Scientist: The target is a tail fiber assembly protein, with this sequence: MKWNGDMWVDDPDAQRAKLVADATQHKTDLLNLADYKISILQDAVTYNLATDEESSMLESWRKFRVLVNRINENDPQNIIWPESPE

The starting binder is this nanobody: QVQLVESGGGLVRTGGSLRLSCAASGSSSGFLFTKWYRQAPGLQREWIATIYGEHHVEYASSVEGRFTGSRENEETVYLYLNNLEPEDTAVYYCEVRRYSSGVSYWGQGTQVTVSS

Computed backbone of the complex, before any changes:
Amino acid sequence: MKWNGDMWVDDPDAQRAKLVADATQHKTDLLNLADYKISILQDAVTYNLATDEESSMLESWRKFRVLVNRINENDPQNIIWPESPE
Amino acid sequence: QVQLVESGGGLVRTGGSLRLSCAASGSSSGFLFTKWYRQAPGLQREWIATIYGEHHVEYASSVEGRFTGSRENEETVYLYLNNLEPEDTAVYYCEVRRYSSGVSYWGQGTQVTVSS
């Protein structure tokens, strides 16, 4: 809400800023989750301890991270969030 | 459509402990992230922990080592508050975020008061 000199009205700039902030936080949370999952799976692969399922999941999380990183949080109303591997 | 209820707050003495809970009802599937915040009188809301699914929790430095977050199930998370100090006095809020939409939901808060 902002004062336009006469009355309180909806503030489209503030509403947009909130949507951008929310999308930015969600993108950050998804990237943090992906980084965590990838780090564990990569260690298993690096030391030849990974199961076939773990190797496949590593690939899925890495693709997911690429897609999340490409999300444009500055256009929040057009975001389609990629599906989580899990 | 999602309703959150925080509970477990109360009055405790310095050095005491509490367990807070955040219970979600309604369409509970699809939540990956539960965050805890607190707001002391006259201060801005402070992030204190993020619970990422089953076993991964990040903490703010102000509470690390004293607070422990855990997930009981898809609907309920806990925040264990240990070695409480008067500076921990605040209303504690949880936020959940739906994975597919990024939409946040908030509870009404639970008061924690730590007396010296």
């Amino acid at each position: 809400m902002k004062w336009n000199g006469d009355m309180w009205v909806d503030d489209p700039d503030a509403q947009r800023a909130k949507l951008v902030a929310d999308a930015t936080q969600h993108k950050t949370d998804l990237l943090n989750l992906a980084d965590y999952k990838i780090s564990i799976l990569q260690d298993a692969v690096t030391y030849n301890l990974a199961t076939d399922e773990e190797s496949s999941m590593l690939e899925s999380w890495r693709k997911f991270r690429v897609l999340v990183n490409r999300i444009n949080e500055n256009d929040p109303q057009n975001i389609i969030w990629p599906e989580s591997p899990e | 459509q999602v309703q959150l209820v925080e509970s477990g707050g109360g009055l405790v003495r310095t050095g005491g402990s509490l367990r807070l809970s955040c219970a979600a009802s309604g369409s509970s599937s699809g939540f990956l992230f539960t965050k805890w915040y607190r707001q002391a009188p006259g201060l801005q809301r402070e992030w204190i922990a993020t619970i990422y699914g089953e076993h991964h929790v990040e903490y703010a430095s102000s509470v690390e080592g004293r607070f422990t977050g855990s997930r009981e199930n898809e609907e309920t998370v806990y925040l264990y508050l240990n070695n409480l100090e008067p500076e921990d006095t605040a209303v504690y809020y949880c936020e959940v975020r739906r994975y597919s939409s990024g939409v946040s939901y908030w509870g009404q808060g639970t008061q924690v008061t730590v007396s010296s």

Every structure and every verdict on binding here comes from computation, not measurement.

Numbering sequentially along each chain, the binder's Lys35 in CDR1 forms a salt bridge with target Asp29. What's arginine in place of Lys35 likely to do to binding?

Colleague: Likely diminish it. The variant has no reliably predicted pose. Arginine keeps the positive charge, so its broader tip may simply fit less well beside Asp29.

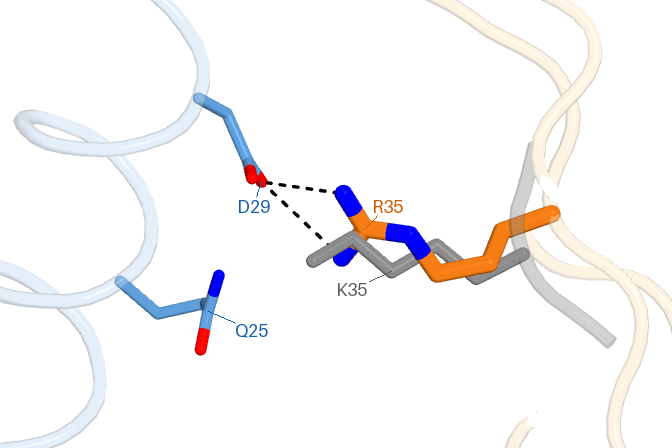
Arginine in place of Lys35, with the old side chain gray, the new one orange, and target Gln25 and Asp29 blue. Only one of the repeated predictions is pictured each time, with dashes for its possible hydrogen bonds; the text counts only contacts that most of the models share.

Scientist: In CDR3, Arg97 rests against target His26 and also pairs with Asp29. Would glutamine in place of Arg97 strengthen the binder's grip?

Colleague: No, it's predicted to weaken the grip, and the binder's placement becomes uncertain. Glutamine can form hydrogen bonds but is neutral, so losing the salt bridge may be part of the cost.

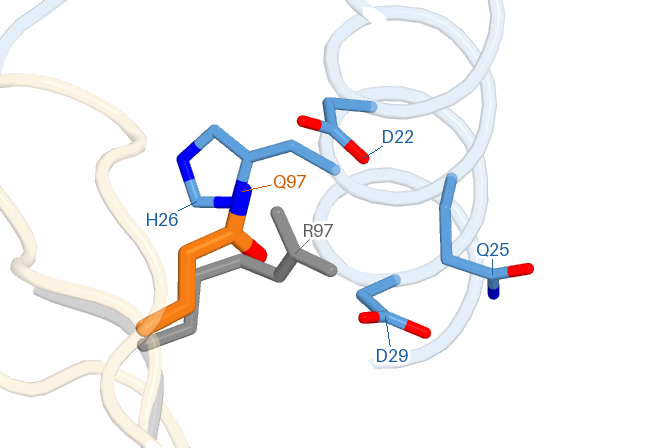
Glutamine in place of Arg97, overlaid on the earlier pose beside target Asp22, Gln25, His26 and Asp29.

Scientist: Phe33 in CDR1 lies against target His26, Asp29, Leu30 and Leu33. Would arginine in place of Phe33 hurt how this binder sticks?

Colleague: Yes, it's predicted to hurt. No convincing bound arrangement emerges. The target's two leucines probably suit a nonpolar ring better than a charged group that prefers water.

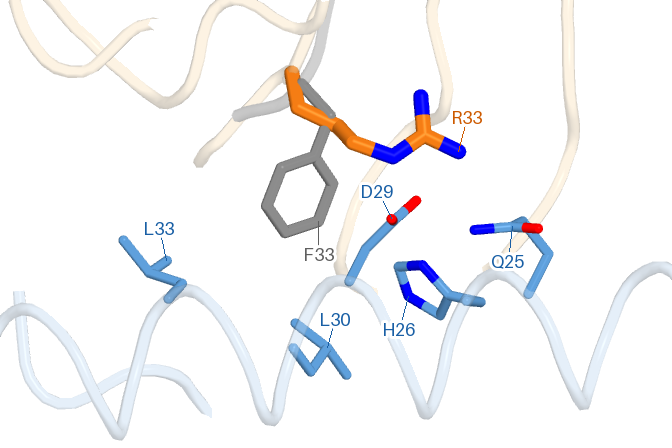
Arginine in place of Phe33, overlaid on the earlier pose beside target His26, Asp29, Leu30 and Leu33.

Scientist: Gly102 in CDR3 only grazes target His26 and Trp81. In which direction does threonine in place of Gly102 push binding?

Colleague: Sharply upward in the predictions, making this variant the current lead. Thr102 sits against target Asp22, His26 and Trp81, plausibly filling space that glycine leaves empty. Elsewhere, binder Arg97 gains a hydrogen bond to His26. Binder Leu32 takes up contact with target Leu30 and Leu33, while binder Phe33 lets go of both and of His26.

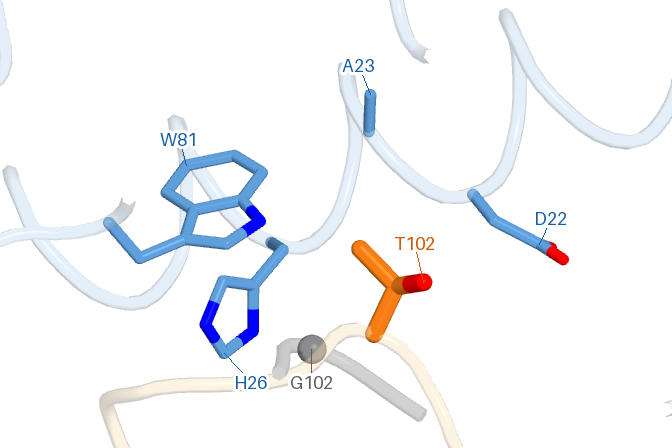
Threonine in place of Gly102, with target Asp22, Ala23, His26 and Trp81.

Scientist: Ser100 in CDR3 also just brushes target His26 and Trp81. What happens to affinity with aspartate in place of Ser100?

Colleague: Predicted affinity falls. Aspartate makes the same faint contacts, and binder Tyr99 loses touch with target Phe64. A negative charge may be unwelcome near target Glu83, though the contacts don't establish that.

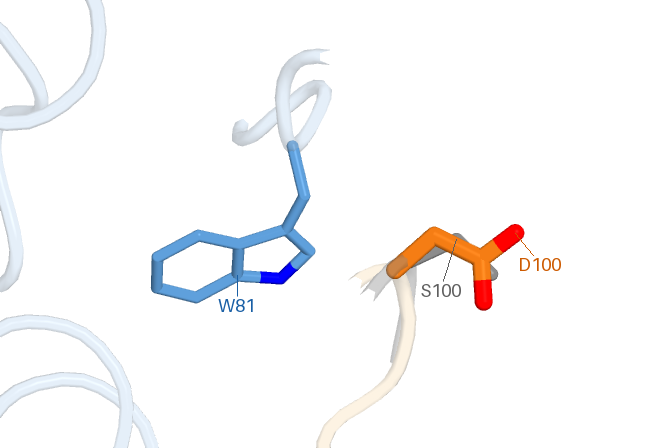
Aspartate in place of Ser100, with target Trp81.

Scientist: Leu32 in CDR1 now touches target Asp29, Leu30 and Leu33. What's arginine in place of Leu32 likely to do to binding?

Colleague: Likely nothing much, so the current lead stays. Arg32 finds no lasting partner, and binder Tyr99 loses target Phe64. However, binder Phe33 returns to target His26 and Leu30, and binder Tyr52 meets target Asn32, which may compensate.

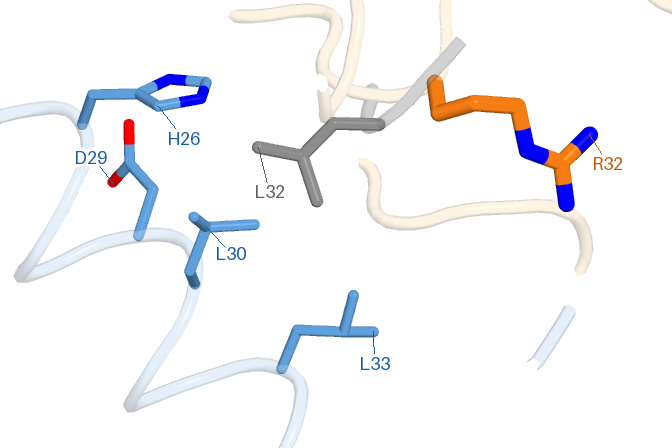
Arginine in place of Leu32, with target His26, Asp29, Leu30 and Leu33.

Scientist: Tyr52 in CDR2 leans on target Leu33. Would tryptophan in place of Tyr52 strengthen the grip?

Colleague: No, modelled binding stays roughly where it is, and tyrosine is kept. Tryptophan covers target Asp29, Asn32 and Leu33. The backbone of binder Ser101 gains a hydrogen bond to target His26, while binder Tyr99 loses target Phe64. The site seems to accept a larger aromatic ring without profiting from it.

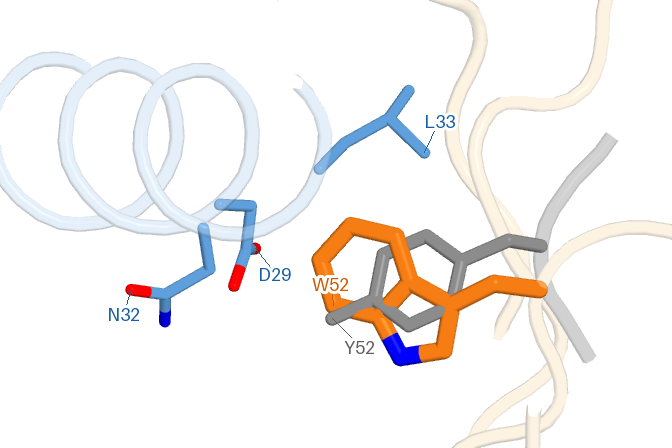
Tryptophan in place of Tyr52, with target Asp29, Asn32 and Leu33.

Scientist: Tyr99 in CDR3 nestles among target Leu30, Leu33, Phe64 and Ser84, with a backbone hydrogen bond to His26. Would arginine in place of Tyr99 hurt binding?

Colleague: Yes, it's predicted to hurt badly. Arginine keeps the backbone bond and forms a hydrogen bond to Ser84, but the ring's packing is gone. Binder Phe33 and Tyr52 gain contacts, yet these apparently cannot replace a ring covering that hydrophobic patch.

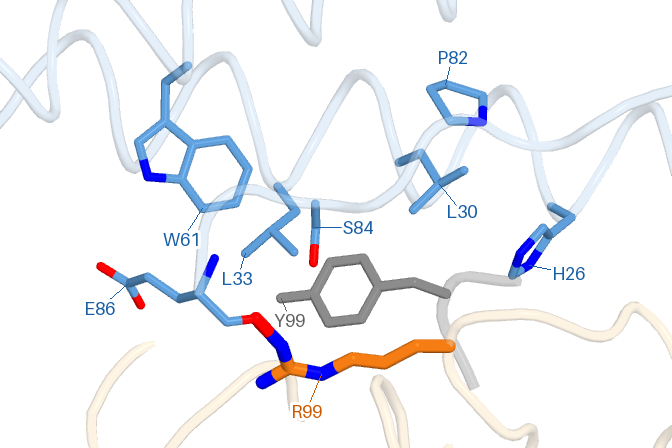
Arginine in place of Tyr99, with target residues including His26, Leu30, Leu33 and Ser84.

Scientist: Binder Arg97 now has packing and a hydrogen bond with target His26, plus its salt bridge to Asp29. In which direction does lysine in place of Arg97 push binding?

Colleague: Downward, by prediction. Lysine keeps the packing and salt bridge but loses the hydrogen bond, while binder Phe33, Tyr52 and Ser101 pick up contacts. Since glutamine also falls short, arginine's flat, hydrogen-bonding tip may matter beyond its charge.

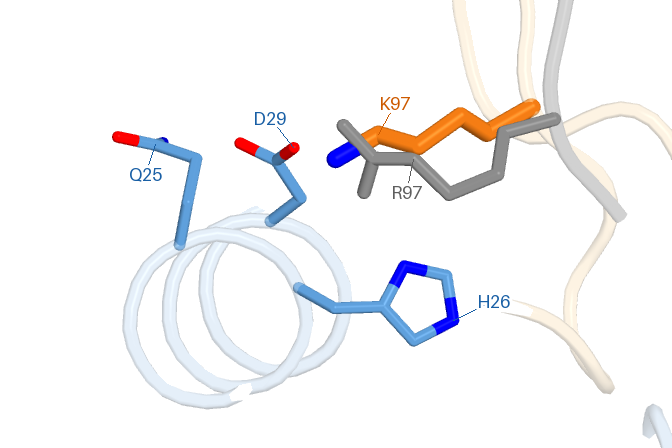
Lysine in place of Arg97, with target Gln25, His26 and Asp29.

Scientist: Back at binder Ser100, which skims target His26 and Trp81, what happens to affinity with lysine in place of Ser100?

Colleague: Computed affinity falls. Lysine reaches target Glu83 and forms a salt bridge, but binder Tyr99 loses target Leu30 and Phe64. An exposed charge pair may be worth less than the neighboring packing. Neither charge tried at this position helps.

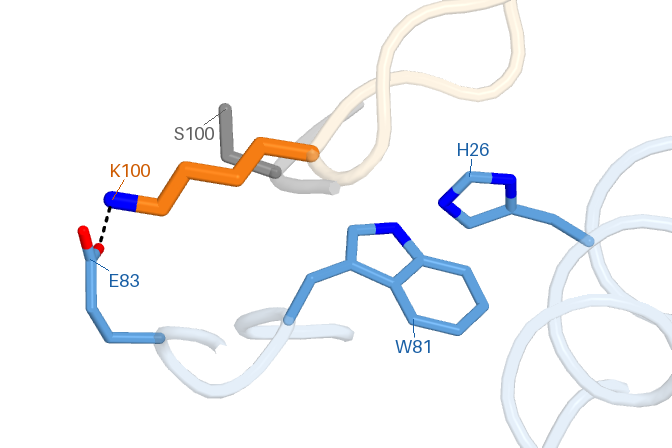
Lysine in place of Ser100, with target His26, Trp81 and Glu83.

Scientist: Arg98 in CDR3 makes only glancing contact with target His26. What's isoleucine in place of Arg98 likely to do to binding?

Colleague: Likely diminish it greatly. Isoleucine has the same marginal contact, so the contacts don't explain the drop. Arginine might support the loop's shape, but that is conjecture.

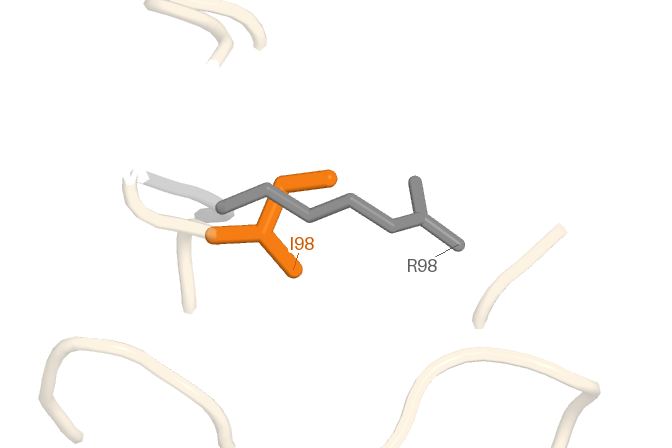
Isoleucine in place of Arg98, with no target residue near enough to draw.

Scientist: Would threonine in place of Ser100 strengthen the grip, given that this binder serine scarcely reaches target His26 and Trp81?

Colleague: Yes, it's predicted to strengthen binding, and this variant becomes the current lead, keeping Thr102. Thr100 settles against target Glu83 with no contacts lost elsewhere. Threonine retains a hydroxyl and adds a methyl group, probably giving a closer fit without the charge of aspartate or lysine.

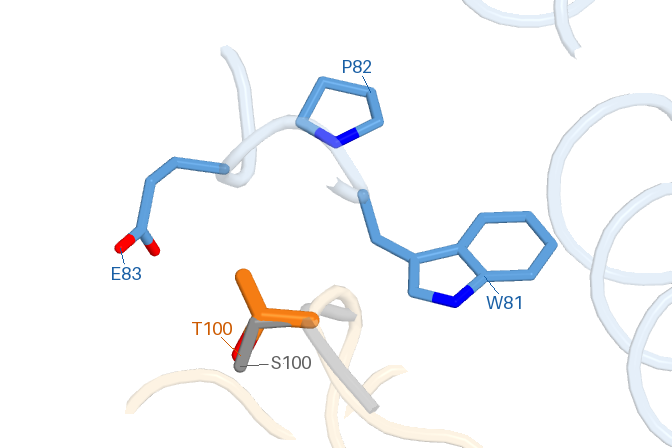
Threonine in place of Ser100, with target Trp81, Pro82 and Glu83.

Scientist: In CDR2, His56 touches target Tyr36, while Gly53 and Glu58 have no consistent contact. In which direction does binding move with leucine in place of Gly53, tyrosine in place of His56 and arginine in place of Glu58, all together?

Colleague: Upward, the predictions say, so all three join the current lead. Leu53 lies against target Leu33, Tyr36 and Lys37, Tyr56 against target Asn32, Leu33 and Tyr36, and Arg58 against Asn32. Binder Tyr52 gains packing and a hydrogen bond with target Asp29. Meanwhile, binder Leu32 loses Asp29, and binder Arg97 loses its salt bridge and its hydrogen bond to target His26. Broader coverage of the target helix probably outweighs those losses, but no single mutation can take the credit.

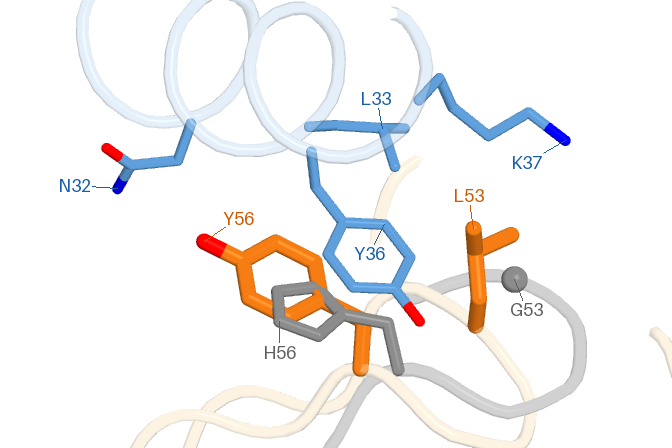
Tyrosine in place of His56 and leucine in place of Gly53, with target Asn32, Leu33, Tyr36 and Lys37.

Scientist: Binder Tyr99 now contacts target Leu30, Leu33, Phe64, Glu83 and Ser84, with its backbone still bonded to His26. Would alanine in place of Tyr99 hurt how the binder sticks?

Colleague: Yes, it's expected to hurt severely. Only the backbone hydrogen bond survives at that position, and several other contacts shift. Taken with the arginine variant, this suggests that the aromatic ring is what counts, since neither a small nonpolar side chain nor a long charged one replaces it.

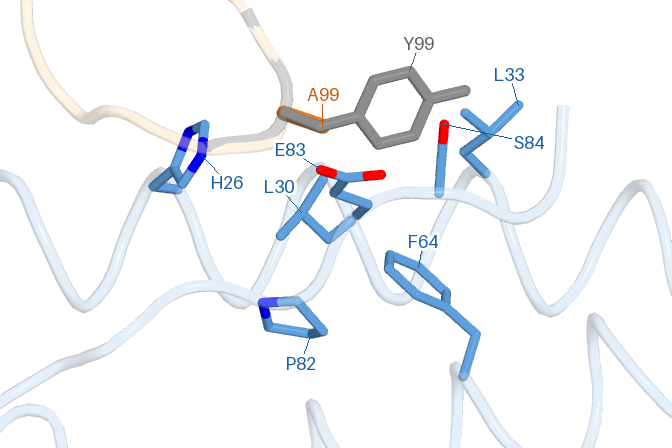
Alanine in place of Tyr99, with target residues including His26, Leu30, Leu33 and Phe64.

Scientist: Ser101 in CDR3 sits at the fringe of target His26 and Trp81. What happens to affinity with proline in place of Ser101?

Colleague: Predicted affinity falls steeply. Proline makes no stable contact. Binder Phe33 replaces binder Leu32 against target Leu30 and Leu33, and binder Tyr56 loses Leu33. Proline restricts the backbone and lacks an amide hydrogen, so it may reshape CDR3 and disturb how the binder sits.

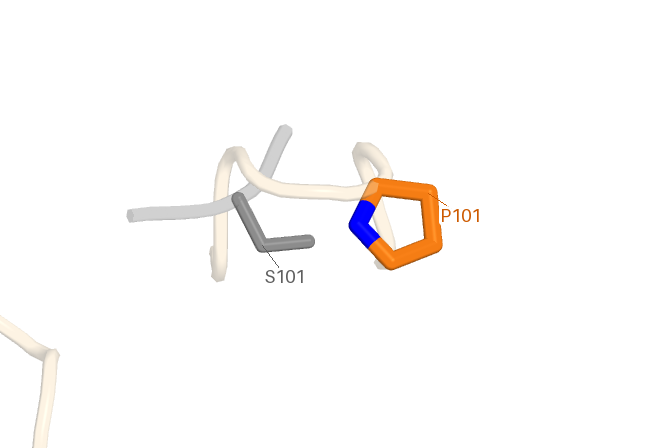
Proline in place of Ser101, with the earlier binder overlaid on the new pose and no target residue near enough to draw.

Scientist: Binder Tyr52 now rests on target Asp29, Asn32 and Leu33, forming hydrogen bonds to the first two. What's lysine in place of Tyr52 likely to do to binding?

Colleague: Likely diminish it greatly. The variant cannot be placed on the target with confidence. Given that tryptophan is tolerated in an earlier lead, this position probably needs a broad ring more than a positive charge near Asp29.

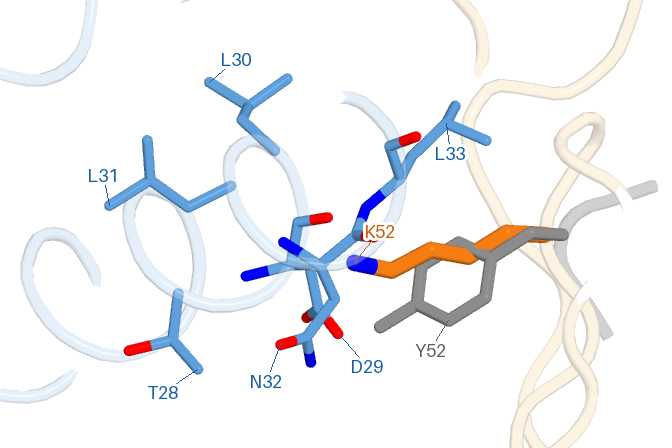
Lysine in place of Tyr52, overlaid on the earlier pose beside target residues including Asp29, Asn32 and Leu33.

Scientist: Which design comes out best overall?

Colleague: The current lead, carrying Leu53, Tyr56, Arg58, Thr100 and Thr102. It is predicted to bind far better than the starting nanobody, with a confidently modelled interface. Its sequence is: QVQLVESGGGLVRTGGSLRLSCAASGSSSGFLFTKWYRQAPGLQREWIATIYLEHYVRYASSVEGRFTGSRENEETVYLYLNNLEPEDTAVYYCEVRRYTSTVSYWGQGTQVTVSS

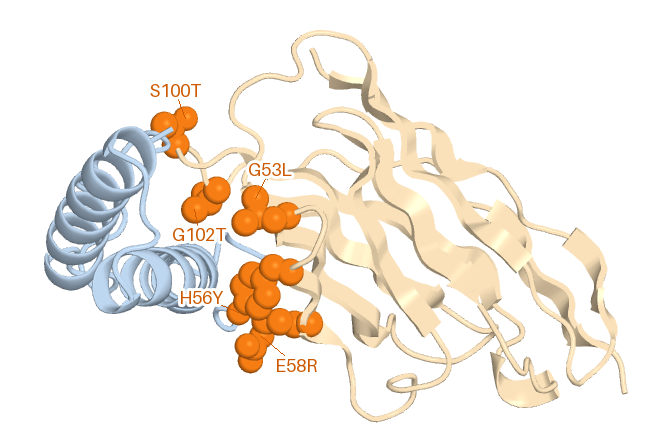
The whole final complex, with the target pale blue, the binder pale orange and the side chains that differ from the start as orange spheres.

Scientist: So what does this target want from a binder?

Colleague: The predictions favor covering its helical face from His26 to Lys37, along with nearby Phe64 and the loop around Trp81 and Glu83. That calls for aromatic rings at binder positions 99 and 52, and for Lys35 opposite target Asp29. Small, neutral threonines suit binder positions 102 and 100, with the larger gain at 102. In CDR2, Leu53, Tyr56 and Arg58 are favored as a set.

The predictions also favor keeping binder Phe33, Arg97, Arg98 and Ser101, even though their final contacts are modest or faint, while Leu32 is more forgiving. They argue against trading the rings at binder positions 33, 52 and 99 for charged side chains, shrinking 99, or putting a charge at 100 or proline at 101. Even swaps between lysine and arginine at 35 and 97 lower predicted binding, so shape appears to matter as well as charge.